# Reading a minibinder interface on methyltransferase H

The target is ribosomal RNA large subunit methyltransferase H from Alphaproteobacteria, an enzyme that methylates ribosomal RNA.

Target sequence: MEIKISAIGRQGRDGINNLFDEYRGRFDAQARNLGWRPLQFEARDIRPANVMKERAWLMSQCEGAGVVIALDERGKDLSSLAFADKLQGHAEKGHGHVQILIGGAEGFGDALRARADLLLSMGRMTWPHEMVRAMLAEQLFRAASILSNHPYHREG

The starting design is a 68-residue minibinder: MSELERDAKEFAEFLKILLKKKGASDEAIRRFFKILRDMYDPESRELIKKIFLENGVTEEDLKKYGFI

Predicted structure:
């Protein structure tokens, strides 16, 4: 199974991006134990900001995906165990490509929400975009740790 | 200025935004601090604490959210 993250916004430079890169690397180590491919990430910074171009690019990222997950503050707030179970269920069904979407300031719109198989919440507040990426990478590593029985999820 | 000092200043700016936001989730702020504690060893966390205090993050907030 391969997980790809497609995000609207610029690539982070230092501090917050270092958190993302650390958890991405930890995820990739556990992904090998699960027979999964390394985490894929792409950010697209559209200048000047254009919500229609952002949504079109995000929609194009869904082509050929077996499962589309959109991060939406109004989505489901899953426990780490529930999130791990969903990822495992997708892998067992032979879904080769799980696409995760992180929208811009204007969000996804109706077409992208309808395309998504799961609307997932990272909490009830709007996060800065770079923080959403780092938090998602941490949650992916925690889910992979649960599935591979790694002590990270028990230590906190 | 070291790379860790630059990163700590960036973290302080994100924290000030989160802490000033009315209705911000305490859980979200605690999760961010938990990530920092997981990533950095105790010596690095002492430097980060110093930079946080110098850049407007209060000791009261650091205690409230479990960073110290």
């Amino acid at each position: 199974m391969e997980i790809k993250i497609s995000a609207i916004g610029r690539q982070g430079r230092d501090g917050i991006n270092n958190l993302f890169d650390e958890y991405r690397g930890r995820f990739d180590a556990q992904a090998r134990n699960l027979g999964w491919r390394p985490l894929q990430f792409e950010a697209r910074d559209i200048r000047p900001a254009n919500v229609m171009k952002e949504r079109a690019w995000l929609m194009s990222q869904c082509e050929g995906a077996g499962v589309v997950i959109a991060l939406d503050e109004r989505g489901k707030d899953l426990s780490s165990l529930a999130f791990a179970d969903k990822l495992q269920g997708h892998a067992e069904k032979g879904h080769g490509h799980v696409q995760i979407l992180i929208g811009g300031a204007e969000g996804f719109g109706d077409a992208l929400r309808a395309r998504a198989d799961l609307l997932l919440s990272m909490g009830r507040m709007t996060w800065p975009h770079e923080m959403v990426r780092a938090m998602l990478a941490e949650q992916l590593f925690r889910a992979a740790s649960i599935l591979s029985n790694h002590p990270y999820h028990r230590e906190g | 200025m070291s790379e860790l000092e630059r990163d700590a200043k960036e973290f302080a700016e994100f924290l000030k935004i989160l802490l000033k936001k009315k209705g911000a989730s305490d859980e979200a702020i605690r999760r961010f601090f938990k990530i920092l504690r997981d990533m950095y060893d105790p010596e690095s966390r002492e430097l980060i604490k110093k930079i946080f205090l110098e850049n407007g993050v209060t000791e009261e907030d650091l205690k409230k959210y479990g960073f110290i």

The site spans a helical stretch of the target from D14 to R26, a loop from M125 to P128, the helix that follows, and the end of the chain around Y152. The binder faces it mainly with helices 1 and 2. All structures and changes in binding described here are computed predictions, unchecked by experiment.

Each candidate is made from the template, the best design so far, and compared with it. Edits always refer to binder residues.

## The two binder helices

Candidate 1 is I35->R. On helix 2, I35 rests against the target's L19, Y23 and E138. How does arginine fare there?

Prediction: It scores below the template, and no reliable bound pose emerges. Although E138 offers an opposite charge, a long, charged side chain probably fits poorly beside L19 and Y23.

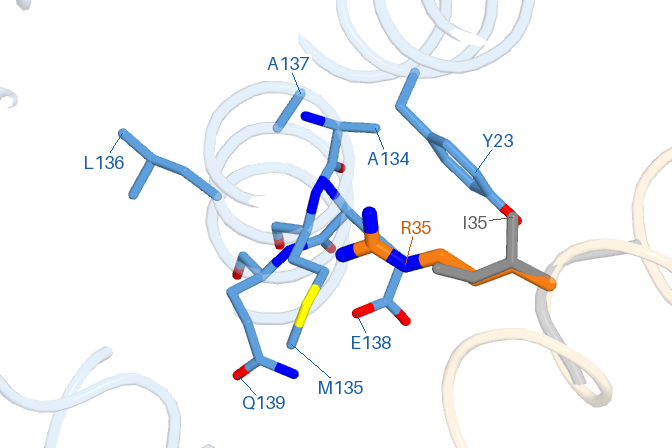
I35->R laid onto the template's pose near target Y23, M135 and E138, with the old side chain gray, the new one orange and target residues blue. The close-ups each come from a single predicted structure, whose polar contacts are dashed; only those that persist from model to model count as bonds in the text.

Candidate 2 is M39->R. One turn along, M39 lies against the target's N18, L19 and E22. What does the edit do?

Prediction: This candidate falls below the template, with its placement on the target uncertain. Any attraction to E22 may be outweighed by the cost of putting a charge against L19.

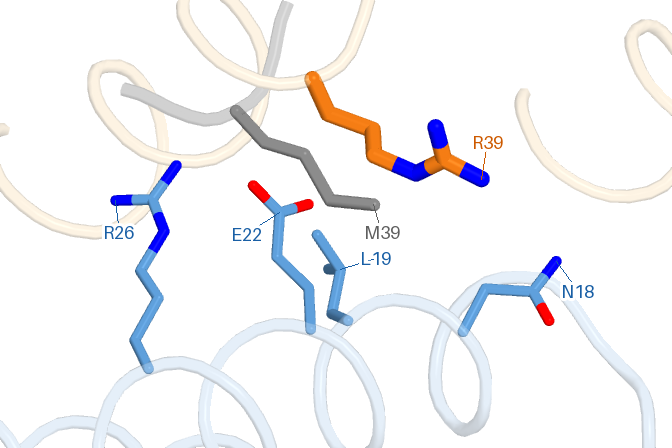
M39->R with target N18, L19, E22 and R26.

Candidate 3 is E10->Y. On helix 1, E10 hydrogen-bonds to the backbone of target G15 and touches I16. How does an aromatic ring compare?

Prediction: Tyrosine scores below the template and yields no dependable pose. A carboxylate accepts backbone hydrogen bonds well, and the bulky ring probably cannot take over that role.

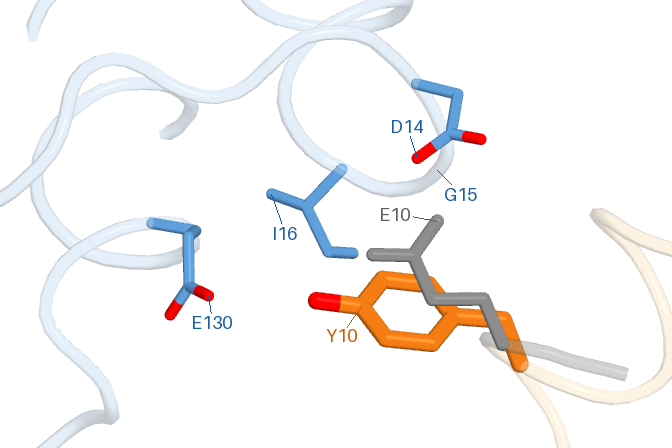
E10->Y with target D14, G15, I16 and E130.

Candidate 4 is F32->L. On helix 2, F32 touches the target's M131. What follows from a smaller hydrophobic residue?

Prediction: The two designs score about level, so the template stays. L32 still reaches M131, suggesting that this contact needs no ring, although binder D38 loses its bonds to target Y23 and R26.

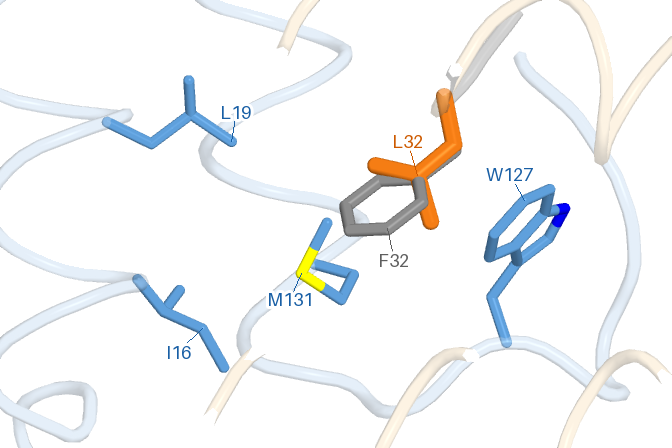
F32->L with target I16, L19, W127 and M131.

Candidate 5 is M39->V, replacing the methionine that lies against target N18, L19 and E22. Where does valine place?

Prediction: It scores far above the template and takes its place. V39 keeps L19 and E22 and exchanges N18 for Y23. Elsewhere, binder E27 gains target M125 and binder R31 gains W127, while binder L18 and K34 lose their packing against W127 and G156. A compact nonpolar side chain may let helix 2 settle better along the target.

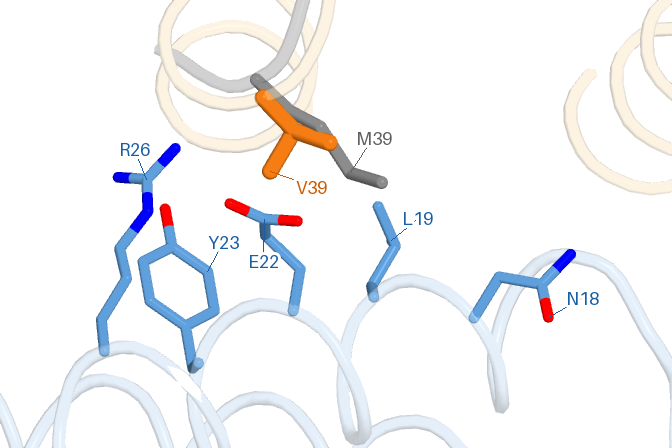
M39->V with target N18, L19, E22, Y23 and R26.

## Around the M125 loop

Candidate 6 is E27->R. In the template, which now carries V39, E27 of helix 2 leans on target M125. What comes of reversing its charge?

Prediction: The score drops below the template's. R27 forms a salt bridge with target D77 in place of the M125 contact. An exposed ion pair may be worth less than the packing it replaces.

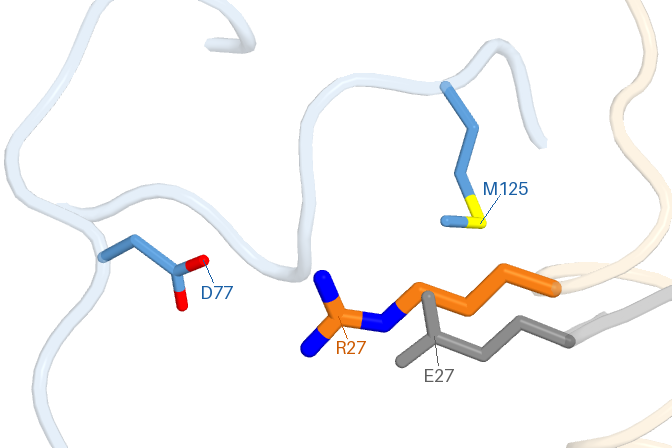
E27->R with target D77 and M125.

Candidate 7 is K21->H. On helix 1, K21 only grazes target T126. How does histidine do?

Prediction: It ends up below the template. H21 makes no consistent contact with the target, and binder E27 loses M125. That loss may contribute, but the contacts give no clear explanation.

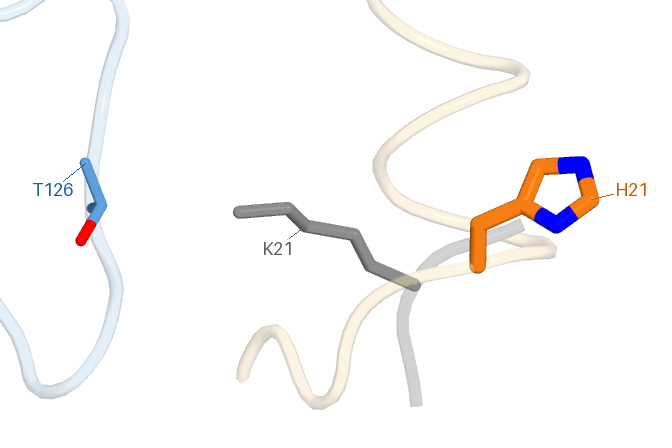
K21->H with target T126.

Candidate 8 is K21->N/V39->E. K21 brushes target T126, while V39 sits against L19, E22 and Y23. What is the combined effect?

Prediction: The pair scores far below the template and has no trustworthy pose. A glutamate beside the target's acidic E22 and nonpolar L19 is a plausible cause, but neither edit is tested alone.

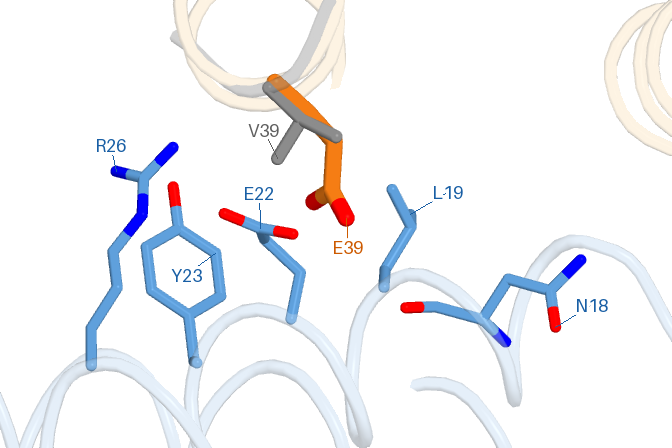
V39->E laid onto the template's pose near target L19, E22 and Y23.

## Helix 1 against G15

Candidate 9 is F11->R. The ring of F11 covers the target's G15, I16 and L19. How does arginine compare?

Prediction: Far below the template is where it scores, with no convincing bound arrangement. Glycine leaves room for a flat ring to approach the target's helix, and a flexible, charged side chain is probably a poor substitute.

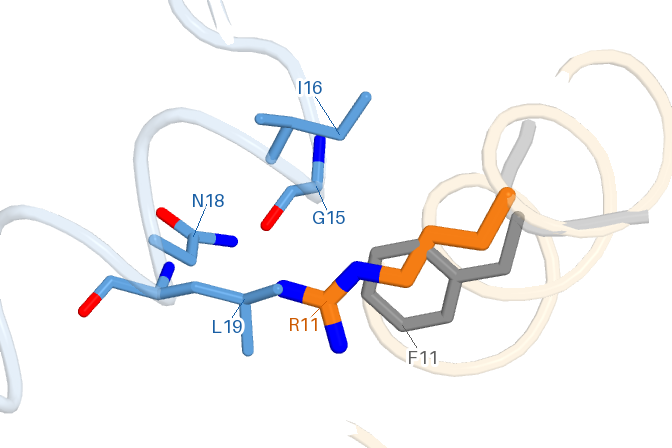
F11->R laid onto the template's pose near target G15, I16, N18 and L19.

Candidate 10 is E10->K/F11->Y. E10 now hydrogen-bonds to the backbones of target G15 and I16, and F11 covers G15, I16 and L19. What happens when both change?

Prediction: Together they score far below the template. K10 touches target D14 but makes neither backbone bond. Y11 keeps G15 and L19 and bonds to the G15 backbone, but loses I16. Losing the carboxylate or adding the hydroxyl could each be costly, and their shares cannot be separated.

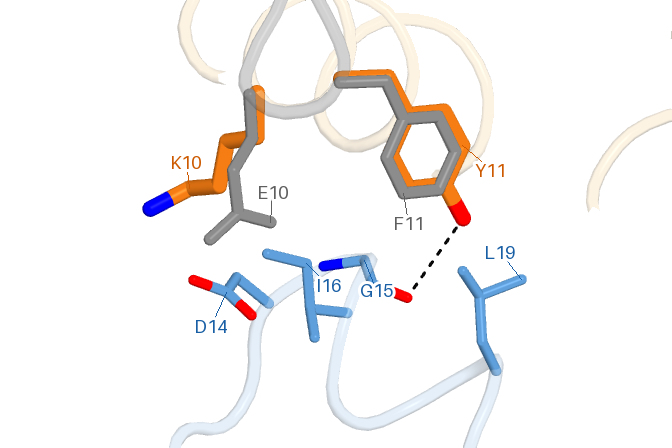
E10->K/F11->Y with target D14, G15, I16 and L19.

Candidate 11 is F11->V, at the phenylalanine lying over target G15, I16 and L19. What does a small branched residue do?

Prediction: This one scores far below the template, and its pose is unresolved. Valine is hydrophobic but probably too short to cover the same surface.

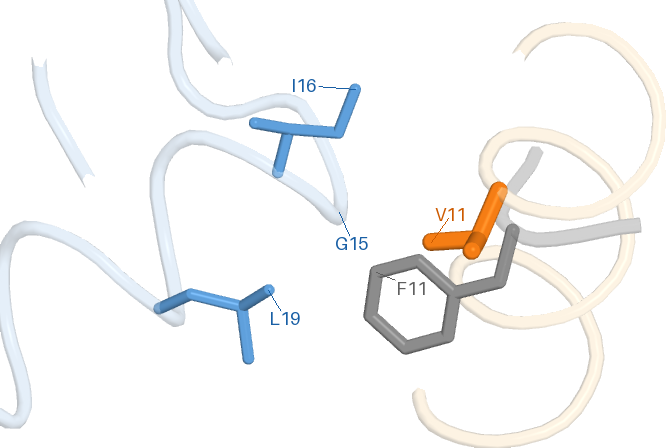
F11->V with target G15, I16 and L19.

## Across the site, from G15 to Y152

Candidate 12 is A24->R/K34->F. A24, in a binder loop, touches target M125, and K34 of helix 2 just reaches E155. How does the pair fare?

Prediction: It scores above the template, and both edits are carried forward. F34 rests against target Y152, R24 only skims R124, and binder R31 loses W127. Aromatic packing, or removal of a lysine near the target's R142, could explain the gain, though neither edit can be credited alone.

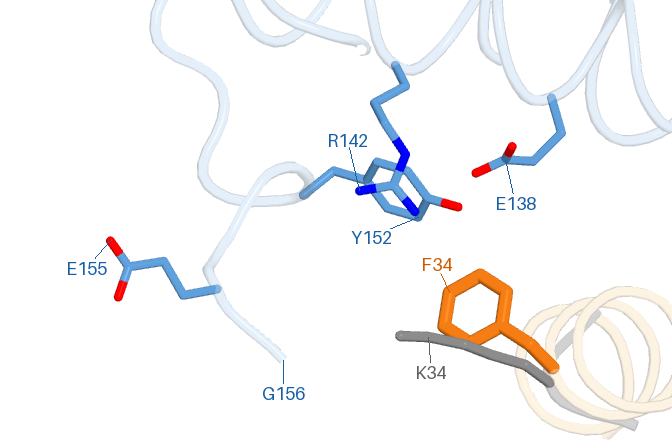
K34->F with target E138, R142, Y152, E155 and G156.

Candidate 13 is F11->W. In the new template, F11 still meets target G15, I16 and L19. What about a larger ring system?

Prediction: Tryptophan lands far below the template. W11 retains G15 and L19 but loses I16, while binder R31 regains W127. The indole may be too bulky to seat as phenylalanine does, so this position seems to select for shape as well as hydrophobicity.

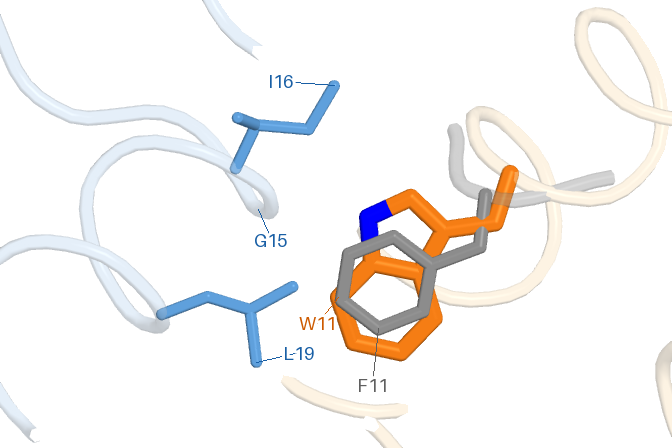
F11->W with target G15, I16 and L19.

Candidate 14 is L18->D. The binder's L18, on helix 1, lightly touches target T126 and W127. What does an acidic residue change?

Prediction: The candidate scores far below the template. D18 makes the same faint contacts, binder F34 gains target G156, and binder D7 and E10 lose touch with N18 and D14, respectively. Aspartate favors helices less than leucine and is costly to bury, so it may unsettle the binder's own packing.

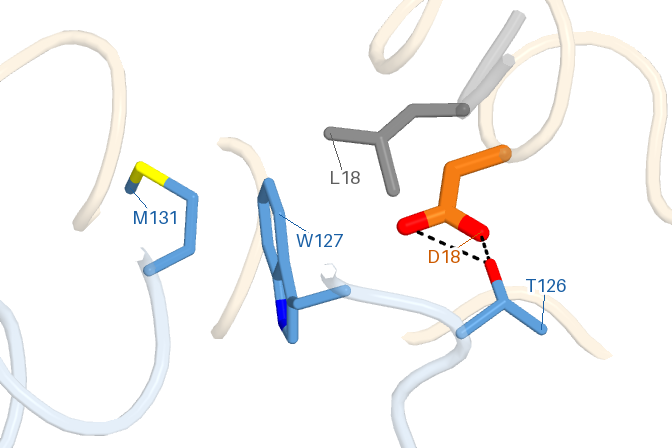
L18->D with target T126, W127 and M131.

Candidate 15 is D38->E. On helix 2, D38 hydrogen-bonds to target Y23 and holds R26 through both a salt bridge and a backbone hydrogen bond. What does one extra methylene do?

Prediction: It puts the score far below the template's. E38 keeps the salt bridge and touches Y152, but both hydrogen bonds disappear. Added contacts from binder R31 to W127 and F34 to G156 do not compensate. The shorter reach of aspartate probably suits the geometry of Y23 and R26.

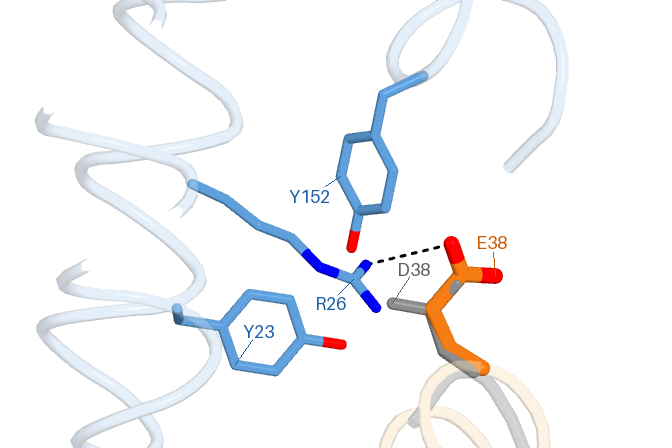
D38->E with target Y23, R26 and Y152.

## Around G15, N18 and L19

Candidate 16 is D7->N. On helix 1, D7 lies against target G15 and hydrogen-bonds to its backbone and to N18. How does the neutral amide compare?

Prediction: Asparagine scores above the template and is carried forward. N7 keeps the G15 contacts, gives up the N18 bond and touches D14. Binder E10 moves from the like-charged D14 toward R13 and G15 and bonds to the I16 backbone, while binder F11 loses I16. Less negative charge near target D14 is a likely benefit.

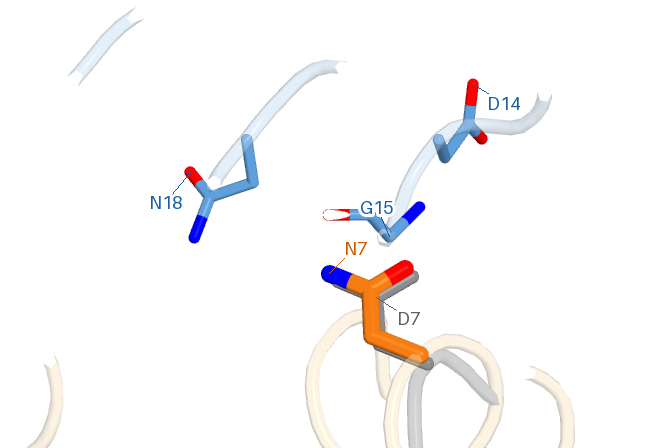
D7->N with target D14, G15 and N18.

Candidate 17 is Y40->S. In the loop after helix 2, Y40 makes only glancing contact with target N18 and L19. What does serine do here?

Prediction: The design scores far below the template, and its pose shifts. S40 has no lasting target contact. Binder E10 leaves G15 and forms a salt bridge with R13, while binder E3 reaches G15 and F11 reaches M131. The tyrosine may brace the binder in a way its few target contacts do not reveal.

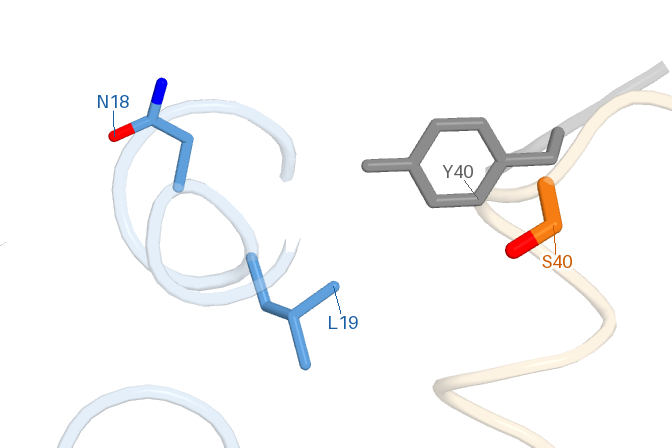
Y40->S with target N18 and L19.

Candidate 18 is F11->R, this time on the template carrying N7, where F11 touches target G15 and L19. How does it fare in this setting?

Prediction: Again the score is far below the template's. R11 touches L19 and bonds to the G15 backbone, and binder L18 gains W127. However, N7 loses its backbone bond to G15, and E10 loses its G15 packing and its backbone bond to I16. Arginine appears to disturb its neighbors while covering the patch less well.

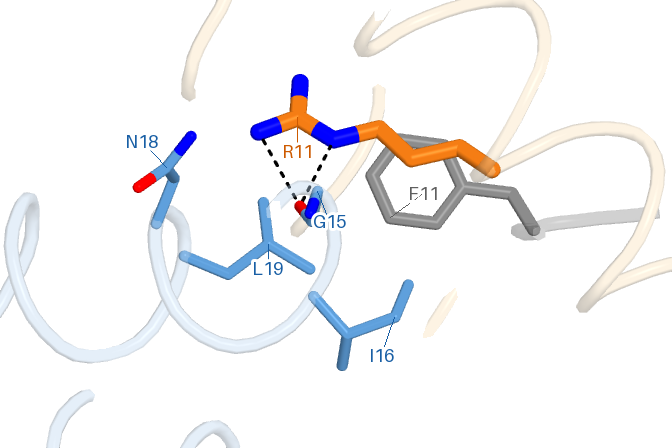
F11->R with target G15, I16, N18 and L19.

## What the target wants

The best design is candidate 16, carrying D7->N/A24->R/K34->F/M39->V. It scores far above the starting design, and its interface is predicted with confidence.

Final sequence: MSELERNAKEFAEFLKILLKKKGRSDEAIRRFFFILRDVYDPESRELIKKIFLENGVTEEDLKKYGFI

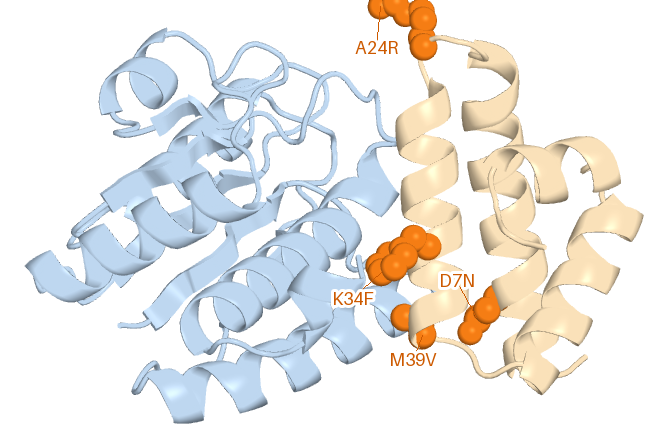
The final complex, with the target pale blue, the binder pale orange and side chains that differ from the start as orange spheres.

On helix 1, the predictions favor phenylalanine at 11 over target G15 and L19, with smaller, larger and charged replacements all faring poorly. Beside it they favor neutral asparagine at 7 and glutamate at 10, both bonding to the target's backbone. Binder F14 and L18 add hydrophobic packing against target P128 and M131.

On helix 2, they favor isoleucine at 35 and compact valine at 39 against target L19 and Y23, with aspartate at 38 linking Y23 and R26. Position 32 accepts phenylalanine or leucine, and E27 is preferred to arginine beside target M125. F34 against target Y152 is supported only in combination with R24.

The predictions argue against charges at 11, 18, 35 and 39, against lengthening D38, and against trading packing for an exposed salt bridge. They also favor keeping K21 and Y40, although both make little direct contact with the target.